Minibinder design against a pyridoxamine 5'-phosphate oxidase family protein

This site mixes aromatic and aliphatic side chains with charged residues and loop backbone, so a binder must cover nonpolar surface without stranding polar groups away from water. The target is a pyridoxamine 5'-phosphate oxidase family protein from Acidobacteriota, and the binder is a helical miniprotein of 71 residues. All structures and changes in binding described here are predictions, not measurements.

Target sequence: MLNVEDMSLEEMQRFLEHIGFGHLGCSRDDHPYVVPIYYAYYRESIYFFTTEGLKTECLAANSKVCLQVEHVDDTHHWKSVIVRGEAERLTRPETIEHAFSIIFKQYQTLMPPLSRTTVGGMERGNRIAFYRISPTGITGRKTIG

Starting binder: MSEALKKYYRKLERFAKKAKKSGDKSLYGWLYILVQIVADELDDDDDDDDDDIEDVRKYVDAAKKLIKKNQ

Co-folded model of the target and the binder:
Amino acid sequence: MLNVEDMSLEEMQRFLEHIGFGHLGCSRDDHPYVVPIYYAYYRESIYFFTTEGLKTECLAANSKVCLQVEHVDDTHHWKSVIVRGEAERLTRPETIEHAFSIIFKQYQTLMPPLSRTTVGGMERGNRIAFYRISPTGITGRKTIG
Amino acid sequence: MSEALKKYYRKLERFAKKAKKSGDKSLYGWLYILVQIVADELDDDDDDDDDDIEDVRKYVDAAKKLIKKNQ
Repeated sequence: MLNVEDMSLEEMQRFLEHIGFGHLGCSRDDHPYVVPIYYAYYRESIYFFTTEGLKTECLAANSKVCLQVEHVDDTHHWKSVIVRGEAERLTRPETIEHAFSIIFKQYQTLMPPLSRTTVGGMERGNRIAFYRISPTGITGRKTIG
Repeated sequence: MSEALKKYYRKLERFAKKAKKSGDKSLYGWLYILVQIVADELDDDDDDDDDDIEDVRKYVDAAKKLIKKNQ
């Protein structure tokens, strides 16, 4: 029998700080869209960047998002946190530099998602969008046993 | 776009090219992001170069810090 319990706020926050990779849910015209993102959790906000495309069009149309973050050993041993919030595109240079620093500090040893693996090569026409998610709710569940 | 802004942009491109040649994919990826941010600033609306220069300087400084941390 699979038993599941709620995570405490402190557990969820430490989990968000540690993992740094999850699935961003967004929507446009009631059509859901889910994509993986690398993020950084800093001072109770979530920061990420991405190339412009369908994801950024969805976020421009509807700022309400969720981010699901998980750690799965197997189907009987896992943790899952869902952050609901509002995504804001950062447009001022000082806010972009701030977000870049936060994300880089967490991921300096990892390749960013904008490396050559996502498009077969980066092109000059692909603009980079930076976002901050302001949480409005956080829930987390984990298996026990 | 002023010659000063073009000079900063070319400097960032050179940093990224060196990282790519060295095989440091992580450093290259992060420097490339900085290159794209600066390119976006330079293309924005034909605005005054004074604010653009200060913003680009901040990104060049960030690139220098990245290079030092990875040496």

Each candidate is made from the best design so far, called the reference, and is compared with it. The first reference is the starting binder, which has no reliable modelled position on the target. Residues belong to the binder unless marked as the target's.

Candidate 1. Leu66→Lys, in helix 3, is predicted to diminish binding. A hydrophobic side chain becomes charged, but neither version docks convincingly, so contacts cannot explain the loss. Leu66 stays.

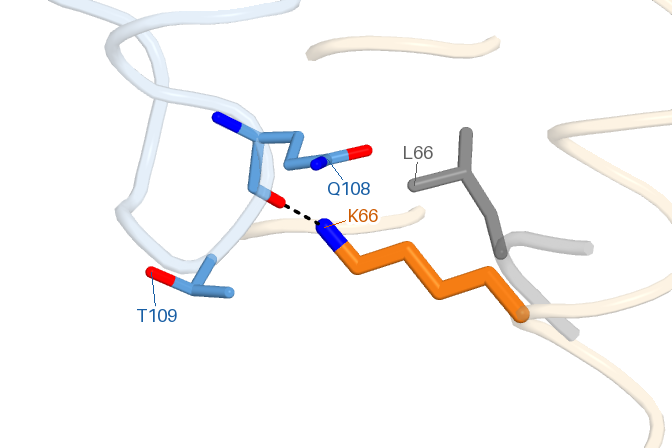
Leu66→Lys near target Gln108 and Thr109, with the old binder laid onto the new pose, the old side chain gray, the new one orange and target residues blue. Only one of the repeated predictions is pictured each time, with dashes for its possible hydrogen bonds; some don't hold up in repeat predictions, and the text doesn't count them.

Candidate 2. Ile37→Glu/Asp43→Ala/Asp55→Glu/Tyr59→Val is predicted to be damaging and is dropped. Helix 2 trades a hydrophobic residue for an acid and helix 3 loses an aromatic ring, but there is no dependable complex to interpret and no mutation can be singled out.

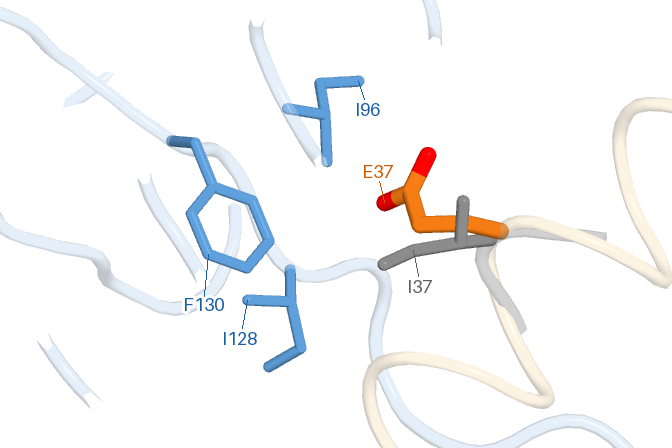
Ile37→Glu with target Ile96, Ile128 and Phe130.

Candidate 3. Tyr9→His, in helix 1, is predicted to be tolerated, without gain. The binder's placement remains uncertain with the smaller ring, and the reference stands.

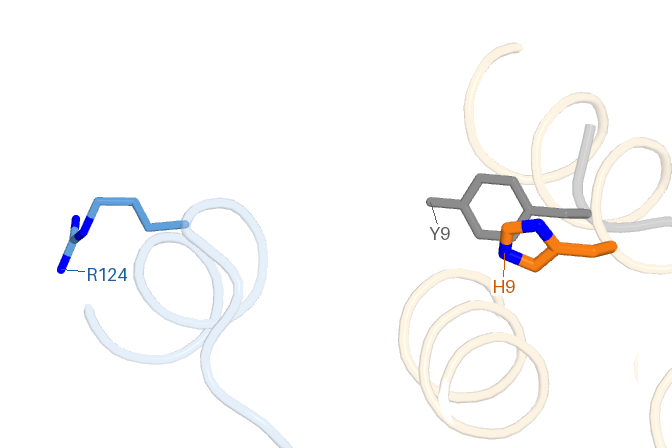
Tyr9→His with target Arg124.

Candidate 4. Ile33→Tyr/Ile37→Thr/Glu41→Asp/Asp43→Gln, all in helix 2, is predicted to diminish binding and is discarded. Both isoleucines become more polar, though without a trustworthy pose the cause is unresolved.

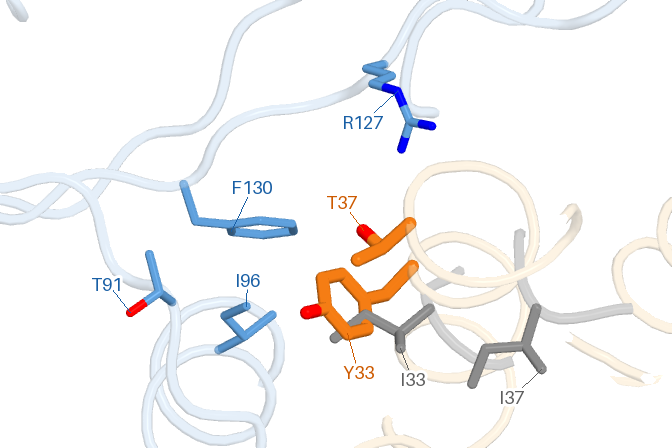
Ile33→Tyr/Ile37→Thr with target Thr91, Ile96, Arg127 and Phe130, the old binder laid onto the new pose.

Candidate 5. With Ser26→Leu/Lys69→Leu, predicted binding is essentially unchanged. Adding hydrophobic side chains at these points in helices 2 and 3 does not settle the binder on the target, and neither is kept.

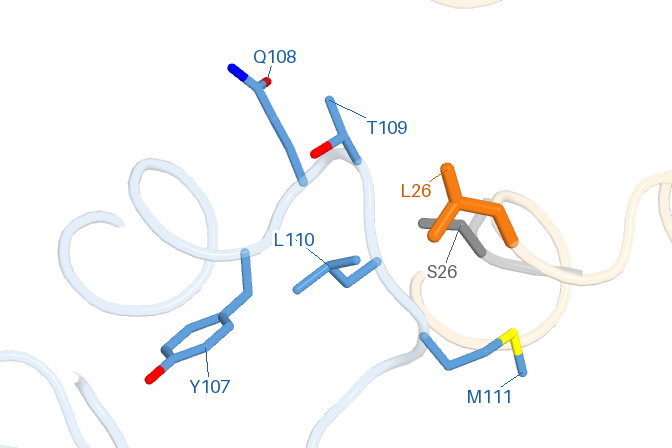
Ser26→Leu with target Tyr107 through Met111.

Candidate 6. Ala62→Phe, in helix 3, is predicted to boost binding. The binder now takes a well-defined position, with Phe62 against target Glu97, Phe100 and Ser101. The ring probably provides an anchor on this target helix that alanine's methyl group is too small to supply. This design becomes the reference.

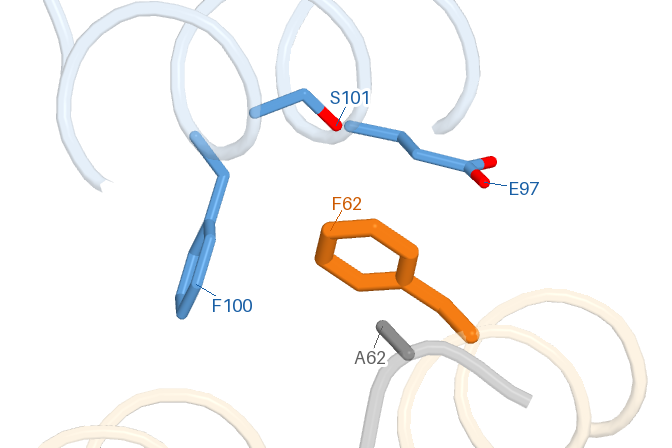
Ala62→Phe with target Glu97, Phe100 and Ser101.

Candidate 7. Lys25→Ile, in helix 2, is predicted to be neutral. Lysine only grazes target Met111, whereas isoleucine rests against it. The closer nonpolar contact brings no evident benefit, so Lys25 remains.

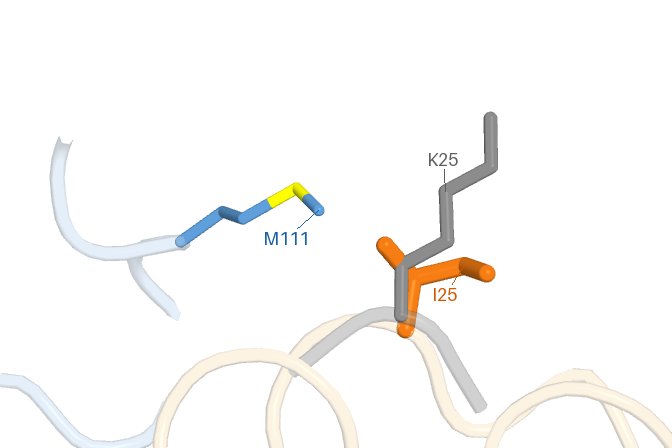
Lys25→Ile with target Met111.

Candidate 8. Asp43→Glu, in helix 2, is predicted to be tolerated. Either acid forms a salt bridge with target Arg124, which may be why the extra methylene makes little difference. The reference keeps Asp43.

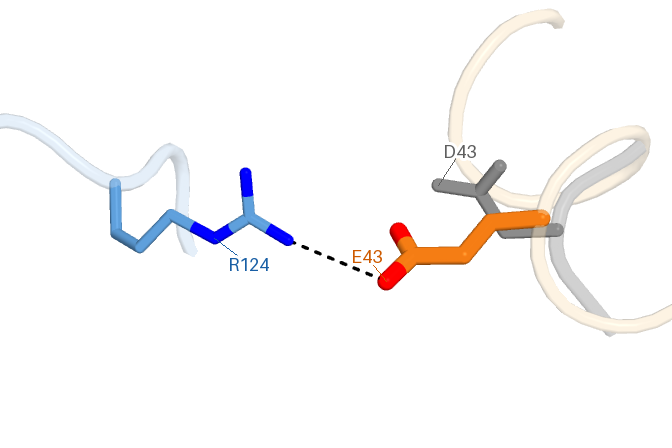
Asp43→Glu with target Arg124.

Candidate 9. Leu34→Gly/Asp40→Tyr, in helix 2, is predicted to be severely damaging and is rejected. In the reference, Leu34 lies against target Phe100 and Asp40 against target Arg127; the candidate no longer docks reliably. Glycine removes a hydrophobic contact and may loosen the helix, while tyrosine may crowd the target loop. Either could be responsible.

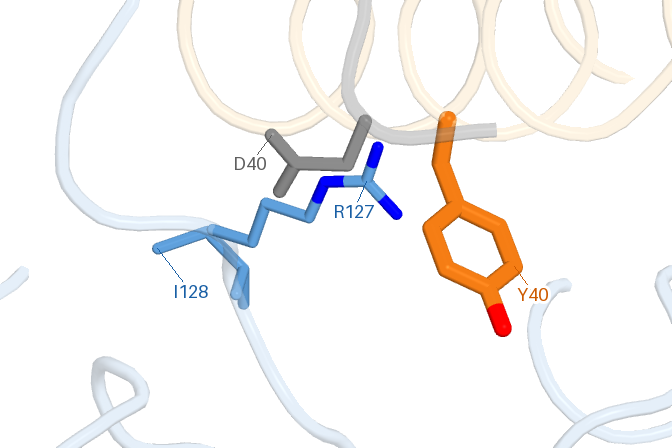
Asp40→Tyr with target Arg127 and Ile128.

Candidate 10. Trp30→Lys/Tyr32→Ile/Ile37→Trp/Leu66→Phe is predicted to diminish binding sharply. The defined pose is lost, and the reference stands. There, Trp30 in helix 2 nestles among target Phe49, Phe100, Ile103, Phe104, Tyr107 and Gln108, and hydrogen-bonds to the backbone of target Gln108 and Leu110. Tyr32 lies along target Met122 to Arg124, Ile37 meets target Phe130, and Leu66 covers target Phe100 and Phe104. Offering a charged lysine to an aromatic pocket is a plausible cause, but added bulk at positions 37 and 66 could also contribute.

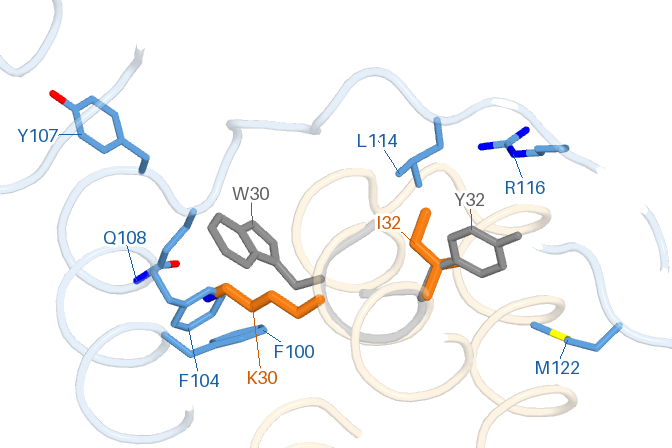
Trp30→Lys/Tyr32→Ile laid onto the earlier design's pose, with target residues including Phe100, Phe104, Tyr107 and Met122.

Candidate 11. Tyr32→Met, in helix 2, is predicted to be advantageous and enters the reference. Tyrosine contacts target Met122, Glu123 and Arg124, hydrogen-bonding to the backbone of the latter two, yet methionine has no lasting target partner. Elsewhere, Ser26 gains a hydrogen bond to the backbone of target Leu110 and Trp30 reaches target Pro113, while Ile33 leaves target Phe130. Releasing one loop may let the helix seat better, although the contacts at position 32 do not themselves explain the gain.

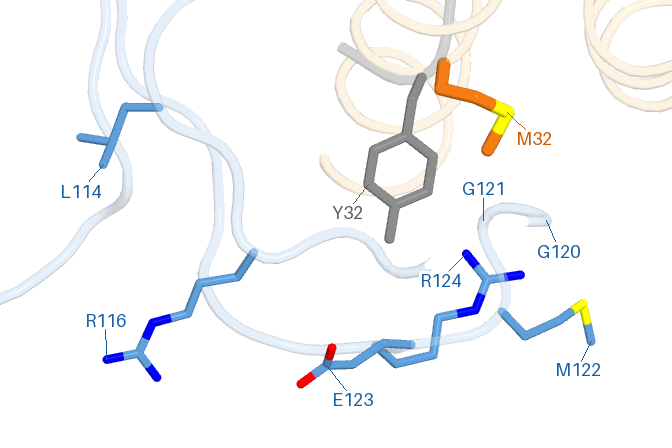
Tyr32→Met with target Leu114, Arg116 and Gly120 through Arg124.

Candidate 12. Lys65→Arg, in helix 3, leaves predicted binding about level. Lysine has no stable target contact here, whereas arginine pairs with target Glu97, and Asp43 also pairs with target Arg124. These salt bridges may barely repay the cost of shedding water. The reference is unchanged.

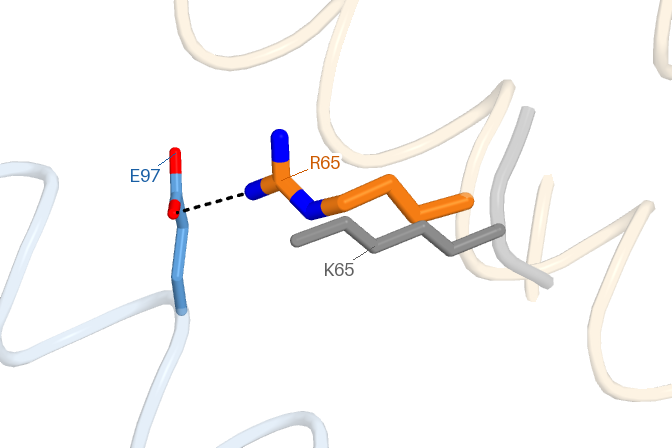
Lys65→Arg with target Glu97.

Candidate 13. Lys20→Ser/Ile33→Met/Asp40→Glu/Glu41→Asn is predicted to be strongly damaging and is dropped. Met33 still touches target Phe49 and Phe100 but exchanges target Pro112 for Ile128 and Phe130. Glu40 preserves aspartate's interactions, positions 20 and 41 lose only glancing contacts with target Gly120 and Thr91, and Gln36 gains a hydrogen bond to the backbone of target Asn126. These changes do not account for so large a loss, though the longer side chains at 33 and 40 might fit less comfortably.

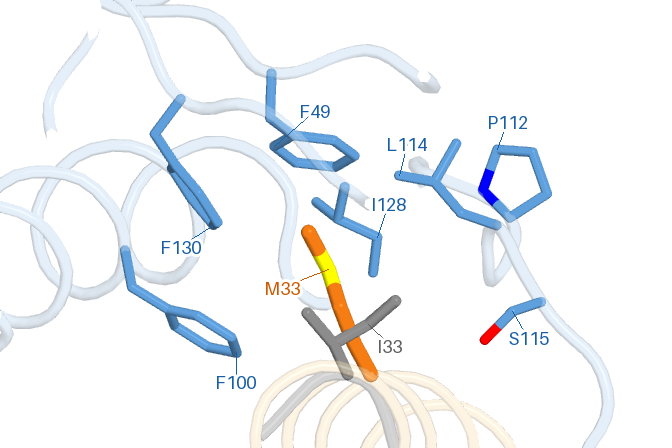
Ile33→Met with target residues including Phe49, Phe100, Pro112, Ile128 and Phe130.

Candidate 14. Ser26→Pro, early in helix 2, is predicted to be tolerated. Serine touches target Leu110 and hydrogen-bonds to the backbone of target Gln108 and Leu110. Proline gives up those bonds and sits against target Thr109 and Leu110, apparently an even trade. The reference stands.

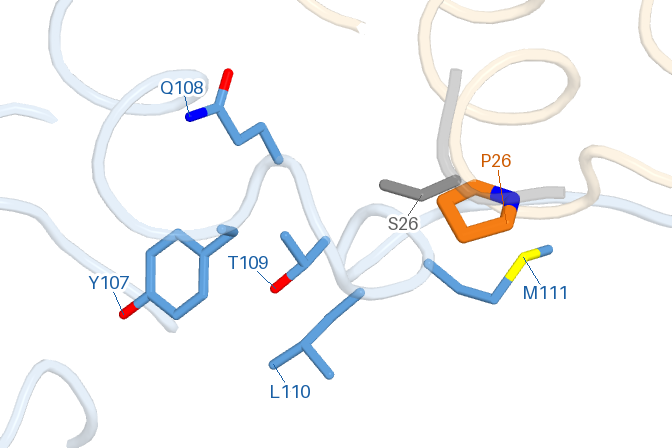
Ser26→Pro with target Tyr107 through Met111.

Candidate 15. Leu34→Ile/Asp40→Lys is predicted to diminish binding and is not kept. Ile34 maintains the contact with target Phe100. Lys40 loses aspartate's backbone-mediated hydrogen bonds with target Arg127 and Ile128 and brings a positive charge close to that arginine, while Gln36 parts from target Ile128. Repulsion and lost bonds are likely causes, but a cost from Ile34 cannot be excluded.

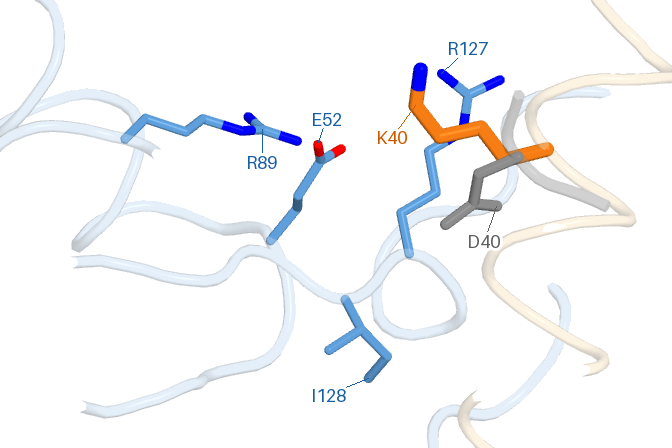
Asp40→Lys with target Glu52, Arg89, Arg127 and Ile128.

Candidate 16. Lys20→Leu/Ser26→Pro/Ile33→Val/Glu41→Lys is predicted to boost binding, and all four mutations carry forward. Val33 retains target Phe49, Phe100 and Pro112 and adds target Ile128, suggesting that a compact branched side chain suits this hollow. Pro26 makes the same trade that is neutral on its own, and neither Leu20 nor Lys41 holds a persistent target contact. The gain cannot be assigned to one mutation.

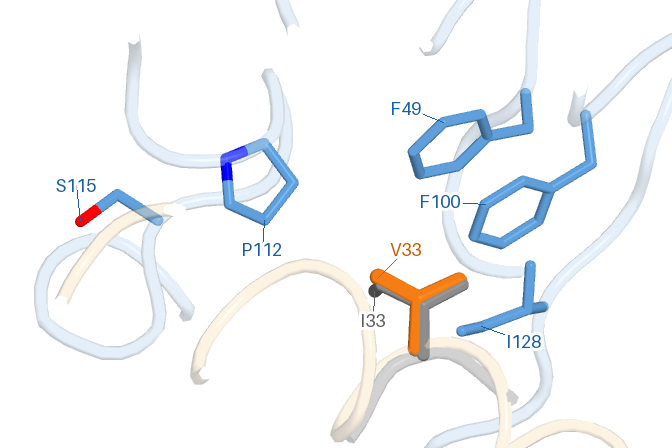
Ile33→Val with target Phe49, Phe100, Pro112, Ser115 and Ile128.

Candidate 17. Lys58→Trp, in helix 3, is predicted to be advantageous and is adopted. Lysine merely brushes target Glu94 and Glu97; tryptophan lies over target Pro93 and Glu94 and hydrogen-bonds to target Glu97. The indole's broad face and NH donor seem well matched to this partly acidic surface. Val33 also gains target Phe130, Gln36 gains target Gly125, Tyr59 shifts from target Glu97 to Ile96, and Phe62 loses target Ser101.

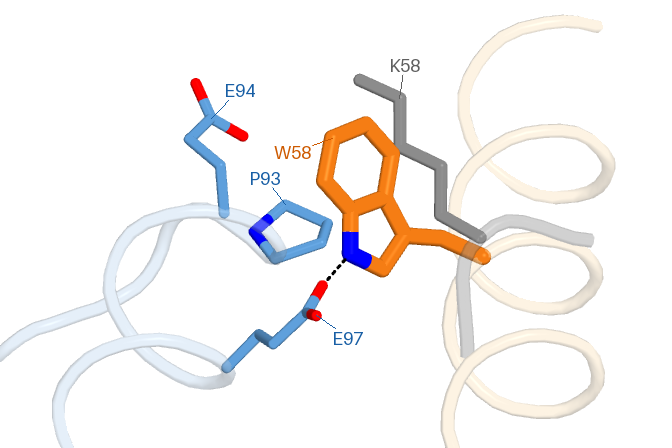
Lys58→Trp with target Pro93, Glu94 and Glu97.

Candidate 18. Asp40→Gln/Lys65→Arg is predicted to boost binding, and both mutations are kept. Gln40 loses the backbone hydrogen bond to target Arg127, keeps the one to target Ile128, and lies against both residues. Gln36 exchanges its contact with target Gly125 for a hydrogen bond to the backbone of target Asn126. In this reference Lys65 already pairs with target Glu97, and arginine preserves that salt bridge. A better fit around position 40 is plausible, but glutamine is not tested alone.

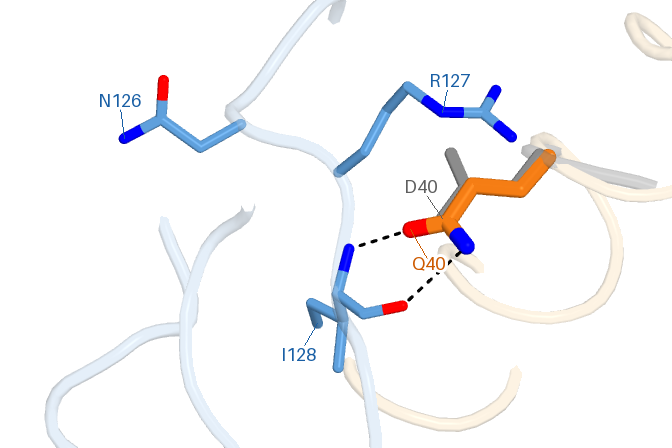
Asp40→Gln with target Asn126, Arg127 and Ile128.

Candidate 18 is the best design overall, with a confidently modelled interface and far better predicted binding than the start. It carries Lys20→Leu/Ser26→Pro/Tyr32→Met/Ile33→Val/Asp40→Gln/Glu41→Lys/Lys58→Trp/Ala62→Phe/Lys65→Arg.

Final binder: MSEALKKYYRKLERFAKKALKSGDKPLYGWLMVLVQIVAQKLDDDDDDDDDDIEDVRWYVDFAKRLIKKNQ

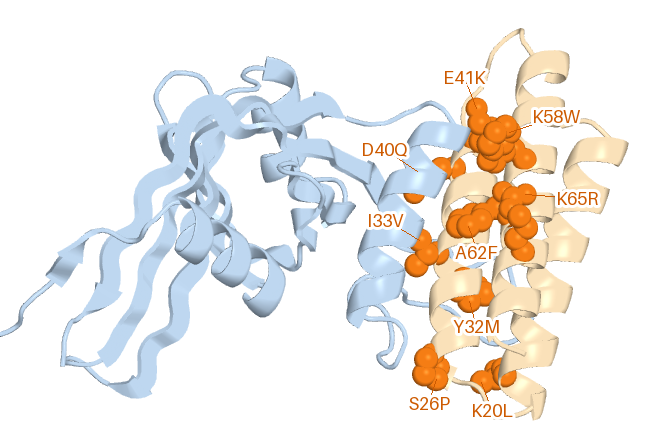
The final complex, with the target pale blue, the binder pale orange and side chains that differ from the start as orange spheres.

For this target, the predictions favor a hydrophobic face on helices 2 and 3, centred on target Phe100. Aromatic residues at 58 and 62, each advantageous as a single mutation, cover the target helix from Pro93 to Phe100. Trp30 fills the aromatic pocket, while aliphatic Val33, Leu34, Ile37 and Leu66 together cover target Phe49, Phe100, Phe104 and Phe130. At position 32, methionine is favored over tyrosine despite making less contact.

Around that face, the favored design places neutral hydrogen-bonding side chains, Gln36 and Gln40, along the backbone of target Asn126 and Ile128. Asp44 and Arg65 complement the charges of target Arg127 and Glu97, although added salt bridges alone bring no clear predicted gain. The predictions argue against lysine at 66 and, less certainly because these occur only in combinations, against lysine at 30 or 40, methionine or tyrosine at 33, glycine at 34, tyrosine at 40, and polar or bulky residues at 37.